Side-chain changes in a nanobody directed at an ABM domain-containing protein

Target, an ABM domain-containing protein: MTEVLEITTLQLAGGLTAADFIDANTDINAYLRRQPGFRWRRIVQREDRTILDIVAYDDLARARAGAAGITGEMGDSPVHDTIDHSTVDWQMTTVLQHVEGPRR

Starting nanobody, numbered sequentially along the chain: EVQLVESGGGLVQAGESLRLSCAASGSISDAYYAGWYRQPPGKQREGVAAITFRGTIEYAESVKGRFAISKANAKNTVYLQMNSLRPEDTAVYYCKVLKDASTYWGQGTQVTVSS

A model of the two together, with the target as the first chain:
Amino acid sequence: MTEVLEITTLQLAGGLTAADFIDANTDINAYLRRQPGFRWRRIVQREDRTILDIVAYDDLARARAGAAGITGEMGDSPVHDTIDHSTVDWQMTTVLQHVEGPRR
Amino acid sequence: EVQLVESGGGLVQAGESLRLSCAASGSISDAYYAGWYRQPPGKQREGVAAITFRGTIEYAESVKGRFAISKANAKNTVYLQMNSLRPEDTAVYYCKVLKDASTYWGQGTQVTVSS
């Protein structure tokens, strides 16, 4: 079993902010919490304002199933109106090493 | 894994038409995004036309009214009809498909438009 990160880079649709994107993800976050093998999600922004959306799953099969529902079950989500689809780049990556920090 | 093969490029005169085809090795009916990009000589690759999973079609401003994208799901093929070609349309044209949270690119087909 090898943890997989789905990594997506994107630009927002014109005139929208990172806050608009985060707000539009409310239903997606609920959907993800229901997916078998979902671990965590981090949405980050680079200095050039590119969004990096990172979703962790137990394995590749779980990651592919979770991603399929984004266009299926969640096809009407407002998140799809916040994205410049021409700028989207997707990849599935395999975690080679995880190092946990001290407990807080 | 999906493989993409572009065809239909060539040398044409300004004002003529070409039709590009992008044949996919698997189904593209559920593709998140299918589109065409081009890389002009000495320039960065740029978007030309796309179809999203919701059926929305997008065009670069420079090709609106001249180019038309379509997708034939039964044939697993994406087309780009290019009319009224101009020398500035000269580029290597690439097909891109996003499916199952993976990005697939073709190898490219050369389009050369002489004045």

All structures and binding effects described here are computational predictions, not measurements.

Round 1. The predicted effect of threonine in place of binder Tyr33 on target engagement is comparable to that of the starting design. In CDR1, the tyrosine rests against target His85 and Ser86. Threonine keeps only the His85 contact, while binder Tyr37 settles against Ser86 and binder Glu58 forms a hydrogen bond to its backbone. These neighbors may compensate for the missing ring, which appears dispensable. The starting design remains the incumbent.

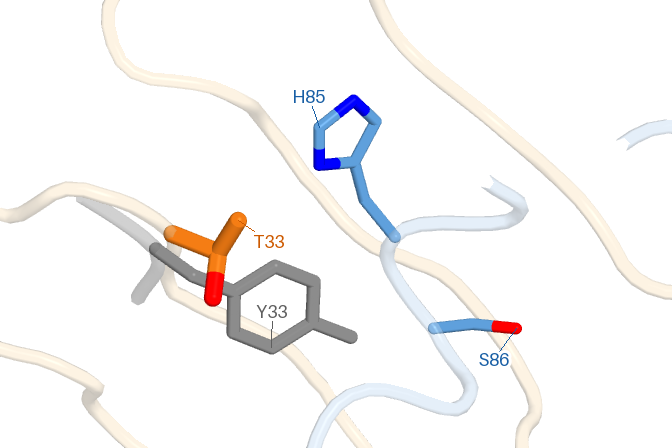
Threonine in place of binder Tyr33 near target His85 and Ser86, with the old side chain gray, the new one orange and target residues blue. Dashes in these pictures mark polar contacts in a single prediction; some don't hold up in repeat predictions, and the text doesn't count them.

Round 2. Applied to the incumbent, leucine in place of Ala34 together with isoleucine in place of Leu98 strongly favors predicted binding. Position 34, in CDR1, has no persistent target contact with either side chain. In CDR3, Leu98 lies against target Val88 and Trp90, which isoleucine only grazes. Binder Ala101 gains contact with target Gln91, but binder Tyr32 loses contact with Trp90, and binder Lys96 and Thr103 lose hydrogen bonds to the backbones of Val88 and Trp90, respectively. The contacts do not explain the gain. Better packing within the nanobody is possible, but neither change can be credited alone. Both are carried forward.

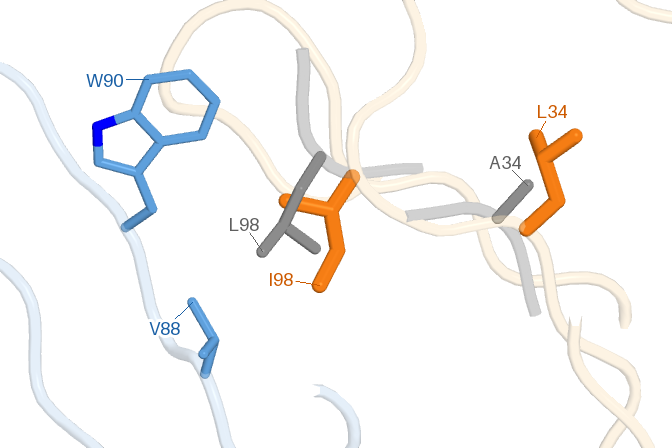
Isoleucine in place of binder Leu98 and leucine in place of Ala34, shown with target Val88 and Trp90.

Round 3. The variant with glycine in place of Asp100 is predicted to bind less strongly than the incumbent. The backbone of this CDR3 aspartate makes a hydrogen bond to Arg64, on a target helix. With glycine the bond disappears, leaving a faint contact with target Trp90. Because glycine still has the backbone groups needed, the loss may reflect a looser loop, perhaps along with removal of a negative charge near the arginine. Asp100 is retained.

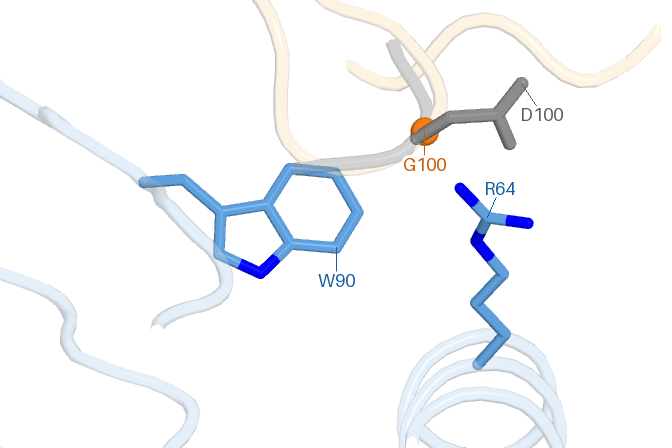
Glycine in place of binder Asp100, shown with target Arg64 and Trp90.

Round 4. Introducing tryptophan in place of Tyr32 is expected to lower binding sharply. This CDR1 tyrosine nestles against target Thr71, His85 and Val88 and forms a hydrogen bond with His85. Tryptophan touches the same residues but lacks the bond. Elsewhere, binder Lys96 regains its bond to the target Val88 backbone, and binder Ala101 leaves Gln91. The larger indole may fit poorly and cannot place a polar group where the tyrosine hydroxyl sits. The incumbent stands.

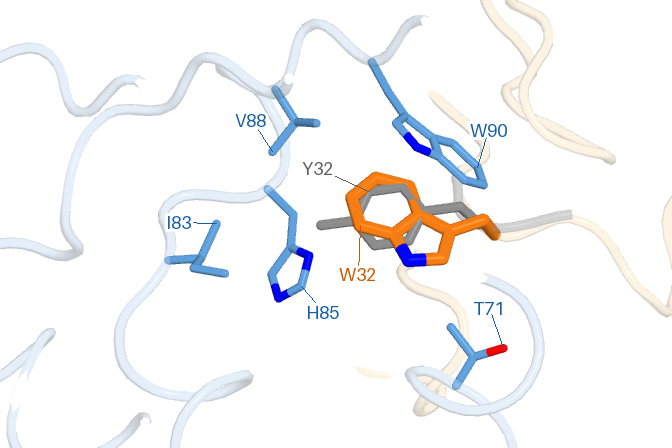
Tryptophan in place of binder Tyr32, shown with target Thr71, Ile83, His85, Val88 and Trp90.

Round 5. With serine in place of Tyr32, predicted binding weakens greatly. The variant cannot be placed reliably on the target, so its contacts are unknown. Serine has a hydroxyl, but is probably too short to reach target His85 or to fill the space that the ring occupies beside Thr71 and Val88. The tyrosine stays.

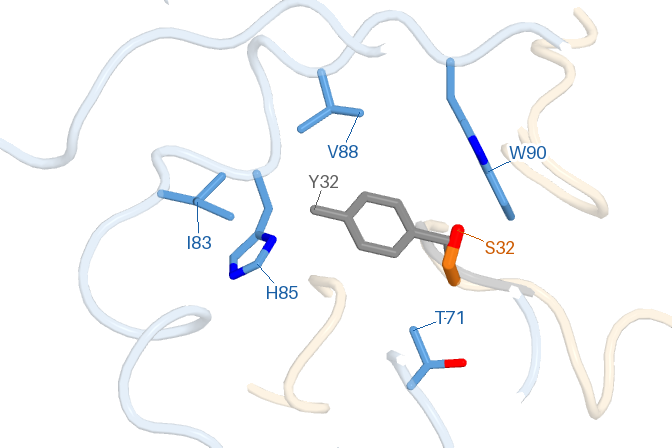
Serine in place of binder Tyr32, laid onto the earlier design's pose, with target Thr71, Ile83, His85, Val88 and Trp90.

Round 6. For the variant with serine in place of Phe53 and isoleucine in place of Ala101, the modelled interface binds much worse. In the incumbent, Phe53 of CDR2 leans on the helical target residues Thr71 and His80, and Ala101 of CDR3 meets the strand residues Trp90, Gln91 and Met92. No dependable binding arrangement emerges for the variant. Loss of the aromatic surface, crowding by the branched isoleucine, or both could be responsible. Neither change is kept.

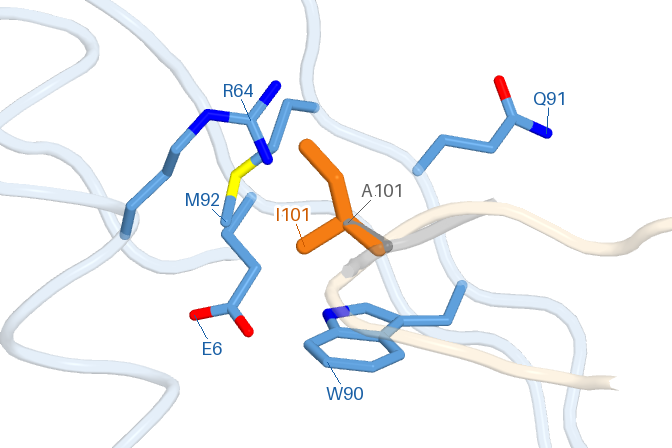
Isoleucine in place of binder Ala101, laid onto the earlier design's pose, with target Glu6, Arg64, Trp90, Gln91 and Met92.

Round 7. The predicted effect of glutamine in place of Ala101 is reduced target engagement relative to the incumbent. Alanine touches target Trp90, Gln91 and Met92, whereas glutamine keeps only Trp90. Binder Tyr32 gains contact with Trp90 and binder Phe53 with His85, evidently without making up the difference. A small methyl group may let CDR3 approach the target strand more closely than a long polar side chain does. Ala101 is retained.

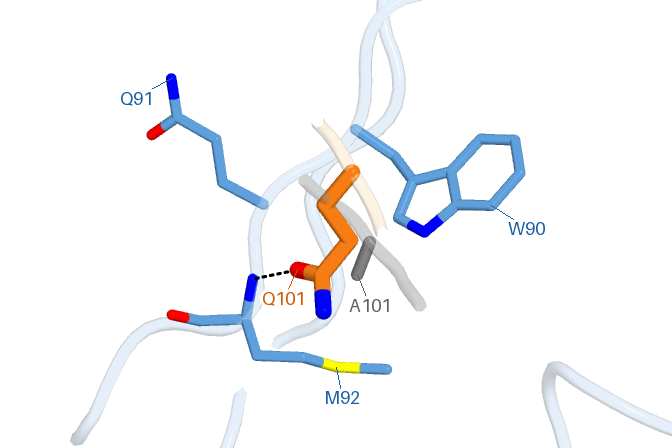
Glutamine in place of binder Ala101, shown with target Trp90, Gln91 and Met92.

Round 8. Applied to the incumbent, valine in place of Thr52 favors predicted binding. This CDR2 threonine only brushes target His85, while valine sits firmly against it. The two side chains are nearly the same shape, so exchanging a hydroxyl for a methyl plausibly gives the histidine ring a better nonpolar partner without added bulk. Binder Tyr32 also gains contact with target Trp90, binder Phe53 reaches Gly75, and binder Lys96 bonds to the Val88 backbone. Binder Arg54 loses contact with His80, as does binder Ala101 with Gln91. This variant becomes the incumbent.

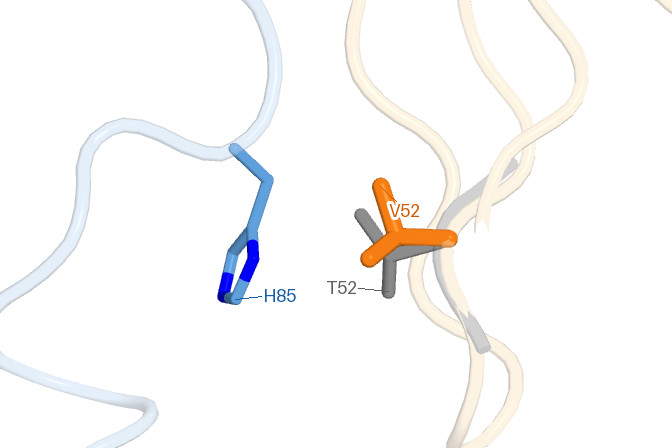
Valine in place of binder Thr52, shown with target His85.

Round 9. The variant with glycine in place of both Phe53 and Ala101 is expected to bind far less strongly. The changes remove the ring that covers target Thr71, Gly75 and His80 and the methyl that meets target Trp90 and Met92, and the resulting complex is too uncertain to interpret. Lost nonpolar contact and added flexibility in CDR2 and CDR3 are plausible causes, although the two positions cannot be judged separately. The incumbent is unchanged.

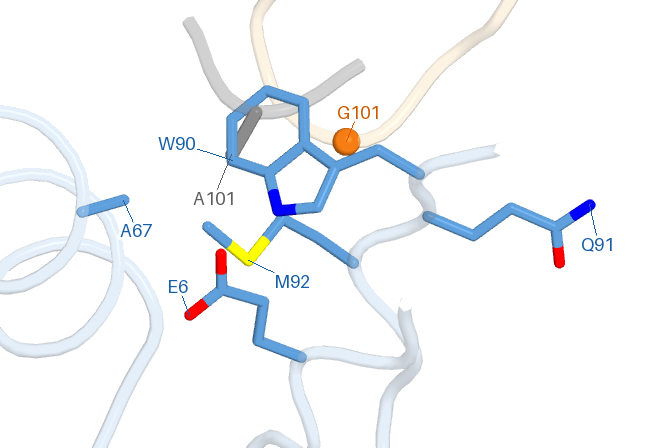
Glycine in place of binder Ala101, shown with target Glu6, Ala67, Trp90, Gln91 and Met92.

Round 10. Introducing methionine in place of Val52 is expected to lower binding substantially. Methionine still touches target His85, but other contacts gained with valine disappear: binder Tyr32 with Trp90, binder Phe53 with Gly75, and binder Lys96 with the Val88 backbone. Binder Ala101 recovers contact with Gln91. Nonpolar character alone thus seems insufficient, and the longer, more flexible side chain may disturb how the nanobody seats. Val52 stays.

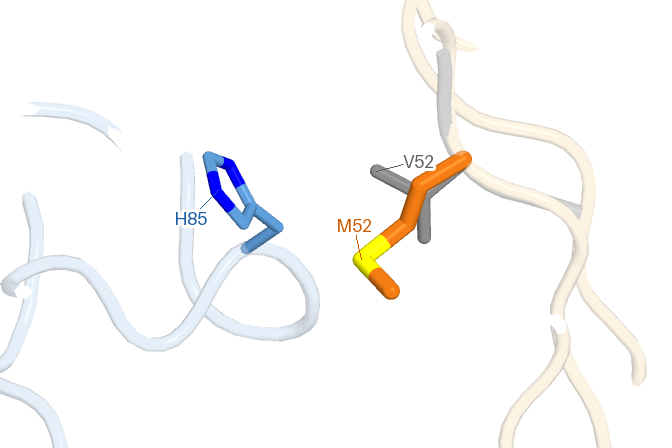
Methionine in place of binder Val52, shown with target His85.

Round 11. With tyrosine in place of Arg54, predicted binding weakens markedly. This CDR2 arginine forms a salt bridge with Asp81 on a target helix. The tyrosine variant has no trustworthy placement on the target. A neutral ring cannot supply the opposite charge, which suggests that the ion pair helps to anchor the loop. The change is discarded.

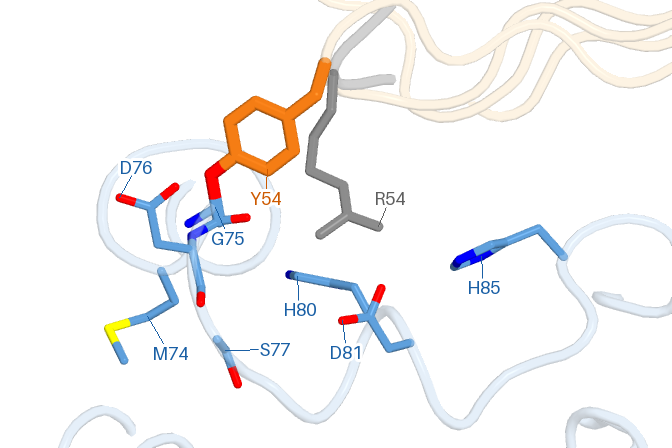
Tyrosine in place of binder Arg54, shown with target Met74, Gly75, Asp76, Ser77, His80, Asp81 and His85.

Round 12. For the variant with tyrosine in place of Lys96, the interface is predicted to bind far worse. The CDR3 lysine donates hydrogen bonds to the backbone of target Ser86 and Val88, while the variant's orientation on the target is unresolved. A flexible chain ending in an ammonium group suits neighboring backbone carbonyls, and a rigid, bulky phenol probably cannot reproduce that arrangement. Lys96 is retained.

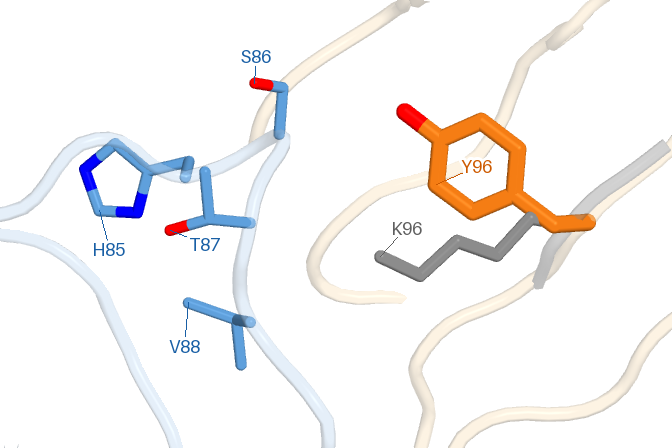
Tyrosine in place of binder Lys96, laid onto the earlier design's pose, with target His85, Ser86, Thr87 and Val88.

Round 13. The computed effect of glycine in place of Ser102 is greatly reduced target engagement relative to the incumbent. The CDR3 serine makes only light contact with target Trp90 and Gln91. Glycine forms a main-chain hydrogen bond with the Trp90 backbone, and binder Tyr37 gains contact with target Ser86. These additions do not account for the decline, though greater loop flexibility might. Ser102 stays.

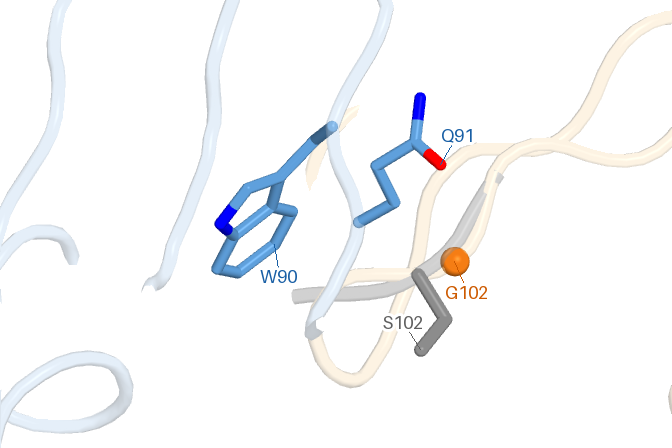
Glycine in place of binder Ser102, shown with target Trp90 and Gln91.

Round 14. Applied to the incumbent, leucine in place of Arg54 strongly disfavors predicted binding. Leucine cannot form the salt bridge with target Asp81, and no convincing complex is obtained. An aliphatic and an aromatic replacement have similar consequences, which points to the arginine's charge and reach as the useful features. The incumbent stands.

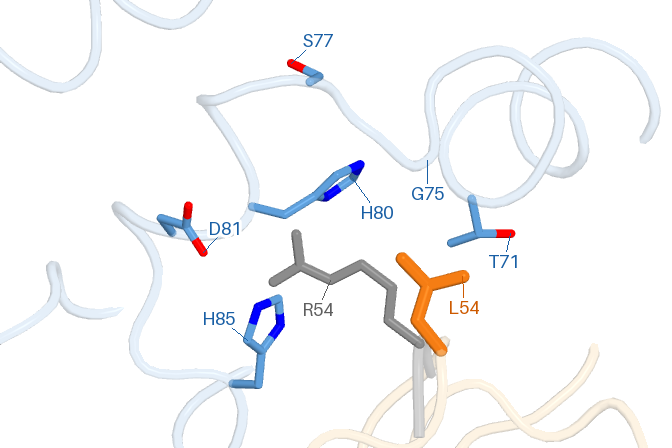
Leucine in place of binder Arg54, shown with target Thr71, Gly75, Ser77, His80, Asp81 and His85.

Round 15. The variant with leucine in place of Tyr33 is predicted to bind more strongly. The tyrosine presses against target His85 and Ser86, which leucine only skims. Binder Asp100 regains its backbone hydrogen bond to target Arg64, but binder Phe53 loses contact with Gly75, and binder Glu58 approaches the like-charged target Asp84. The contacts offer no clear explanation. As threonine was neutral in an earlier background, shrinking the side chain is probably not enough, and a medium-sized nonpolar one may simply fit better. This variant becomes the incumbent.

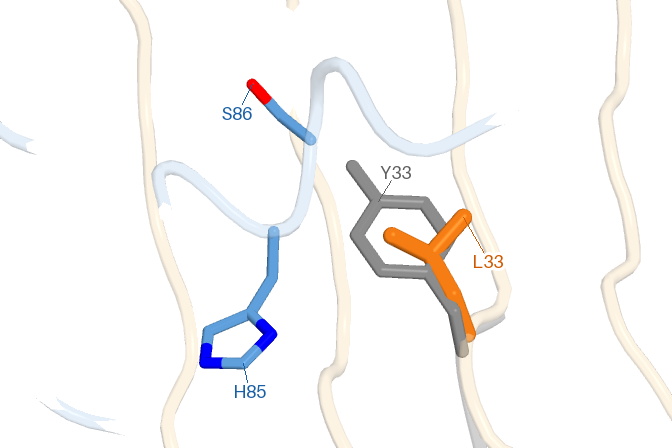
Leucine in place of binder Tyr33, shown with target His85 and Ser86.

Round 16. Introducing phenylalanine in place of Tyr32 is expected to lower binding. Phenylalanine preserves the ring's contacts with target Thr71, His85, Val88 and Trp90 but lacks the hydrogen bond to His85. Since only the hydroxyl is removed, this is the most direct evidence that the bond contributes. The larger losses with tryptophan and serine suggest that ring size matters as well. Tyr32 is retained.

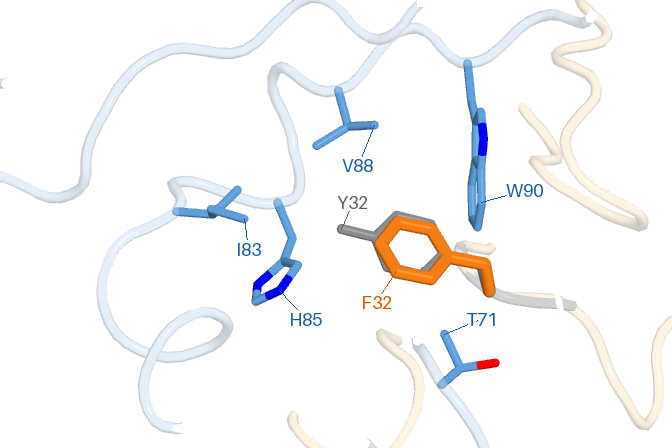
Phenylalanine in place of binder Tyr32, shown with target Thr71, Ile83, His85, Val88 and Trp90.

The best design overall is the incumbent from round 15, which carries Leu33, Leu34, Val52 and Ile98. It is predicted to bind far better than the starting nanobody, and its interface is modelled with confidence.

Final nanobody: EVQLVESGGGLVQAGESLRLSCAASGSISDAYLLGWYRQPPGKQREGVAAIVFRGTIEYAESVKGRFAISKANAKNTVYLQMNSLRPEDTAVYYCKVIKDASTYWGQGTQVTVSS

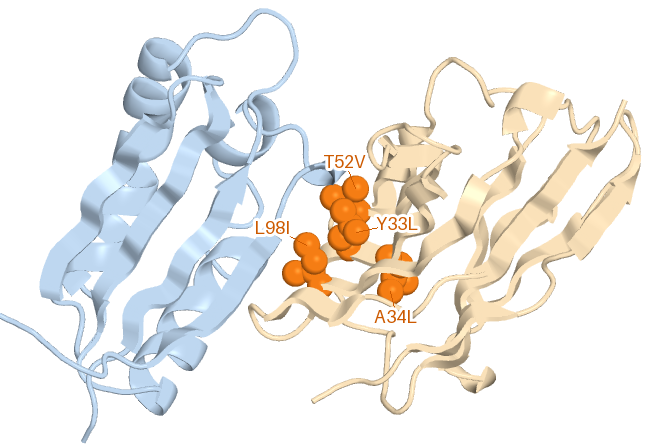
The whole final complex, with the target pale blue, the binder pale orange and the side chains that differ from the start as orange spheres.

The predictions favor a binder that surrounds target His85 with well-fitted side chains. These are tyrosine at binder position 32, supplying both a ring and a hydrogen bond, compact nonpolar valine at 52, and leucine at 33. They also favor arginine at 54 opposite target Asp81 and lysine at 96 facing the backbone of target Ser86 and Val88. Binder Phe53 covers target Thr71 and His80, although it is never varied alone.

Along the target strand, the predictions favor a small alanine at binder position 101 against Trp90 and Met92. Binder Ile98, favored jointly with Leu34, lies against target Val88 and Trp90. Binder Thr103 makes hydrogen bonds to target Asp89 and the Trp90 backbone, and binder Tyr37 to the Ser86 backbone, but neither position is tested, nor is the like-charge pairing of binder Glu58 with target Asp84. The changes to avoid, on these predictions, are replacing binder Tyr32, removing the positive charge at 54 or 96, lengthening the side chain at 52 or 101, and placing glycine at 100 or 102 in CDR3.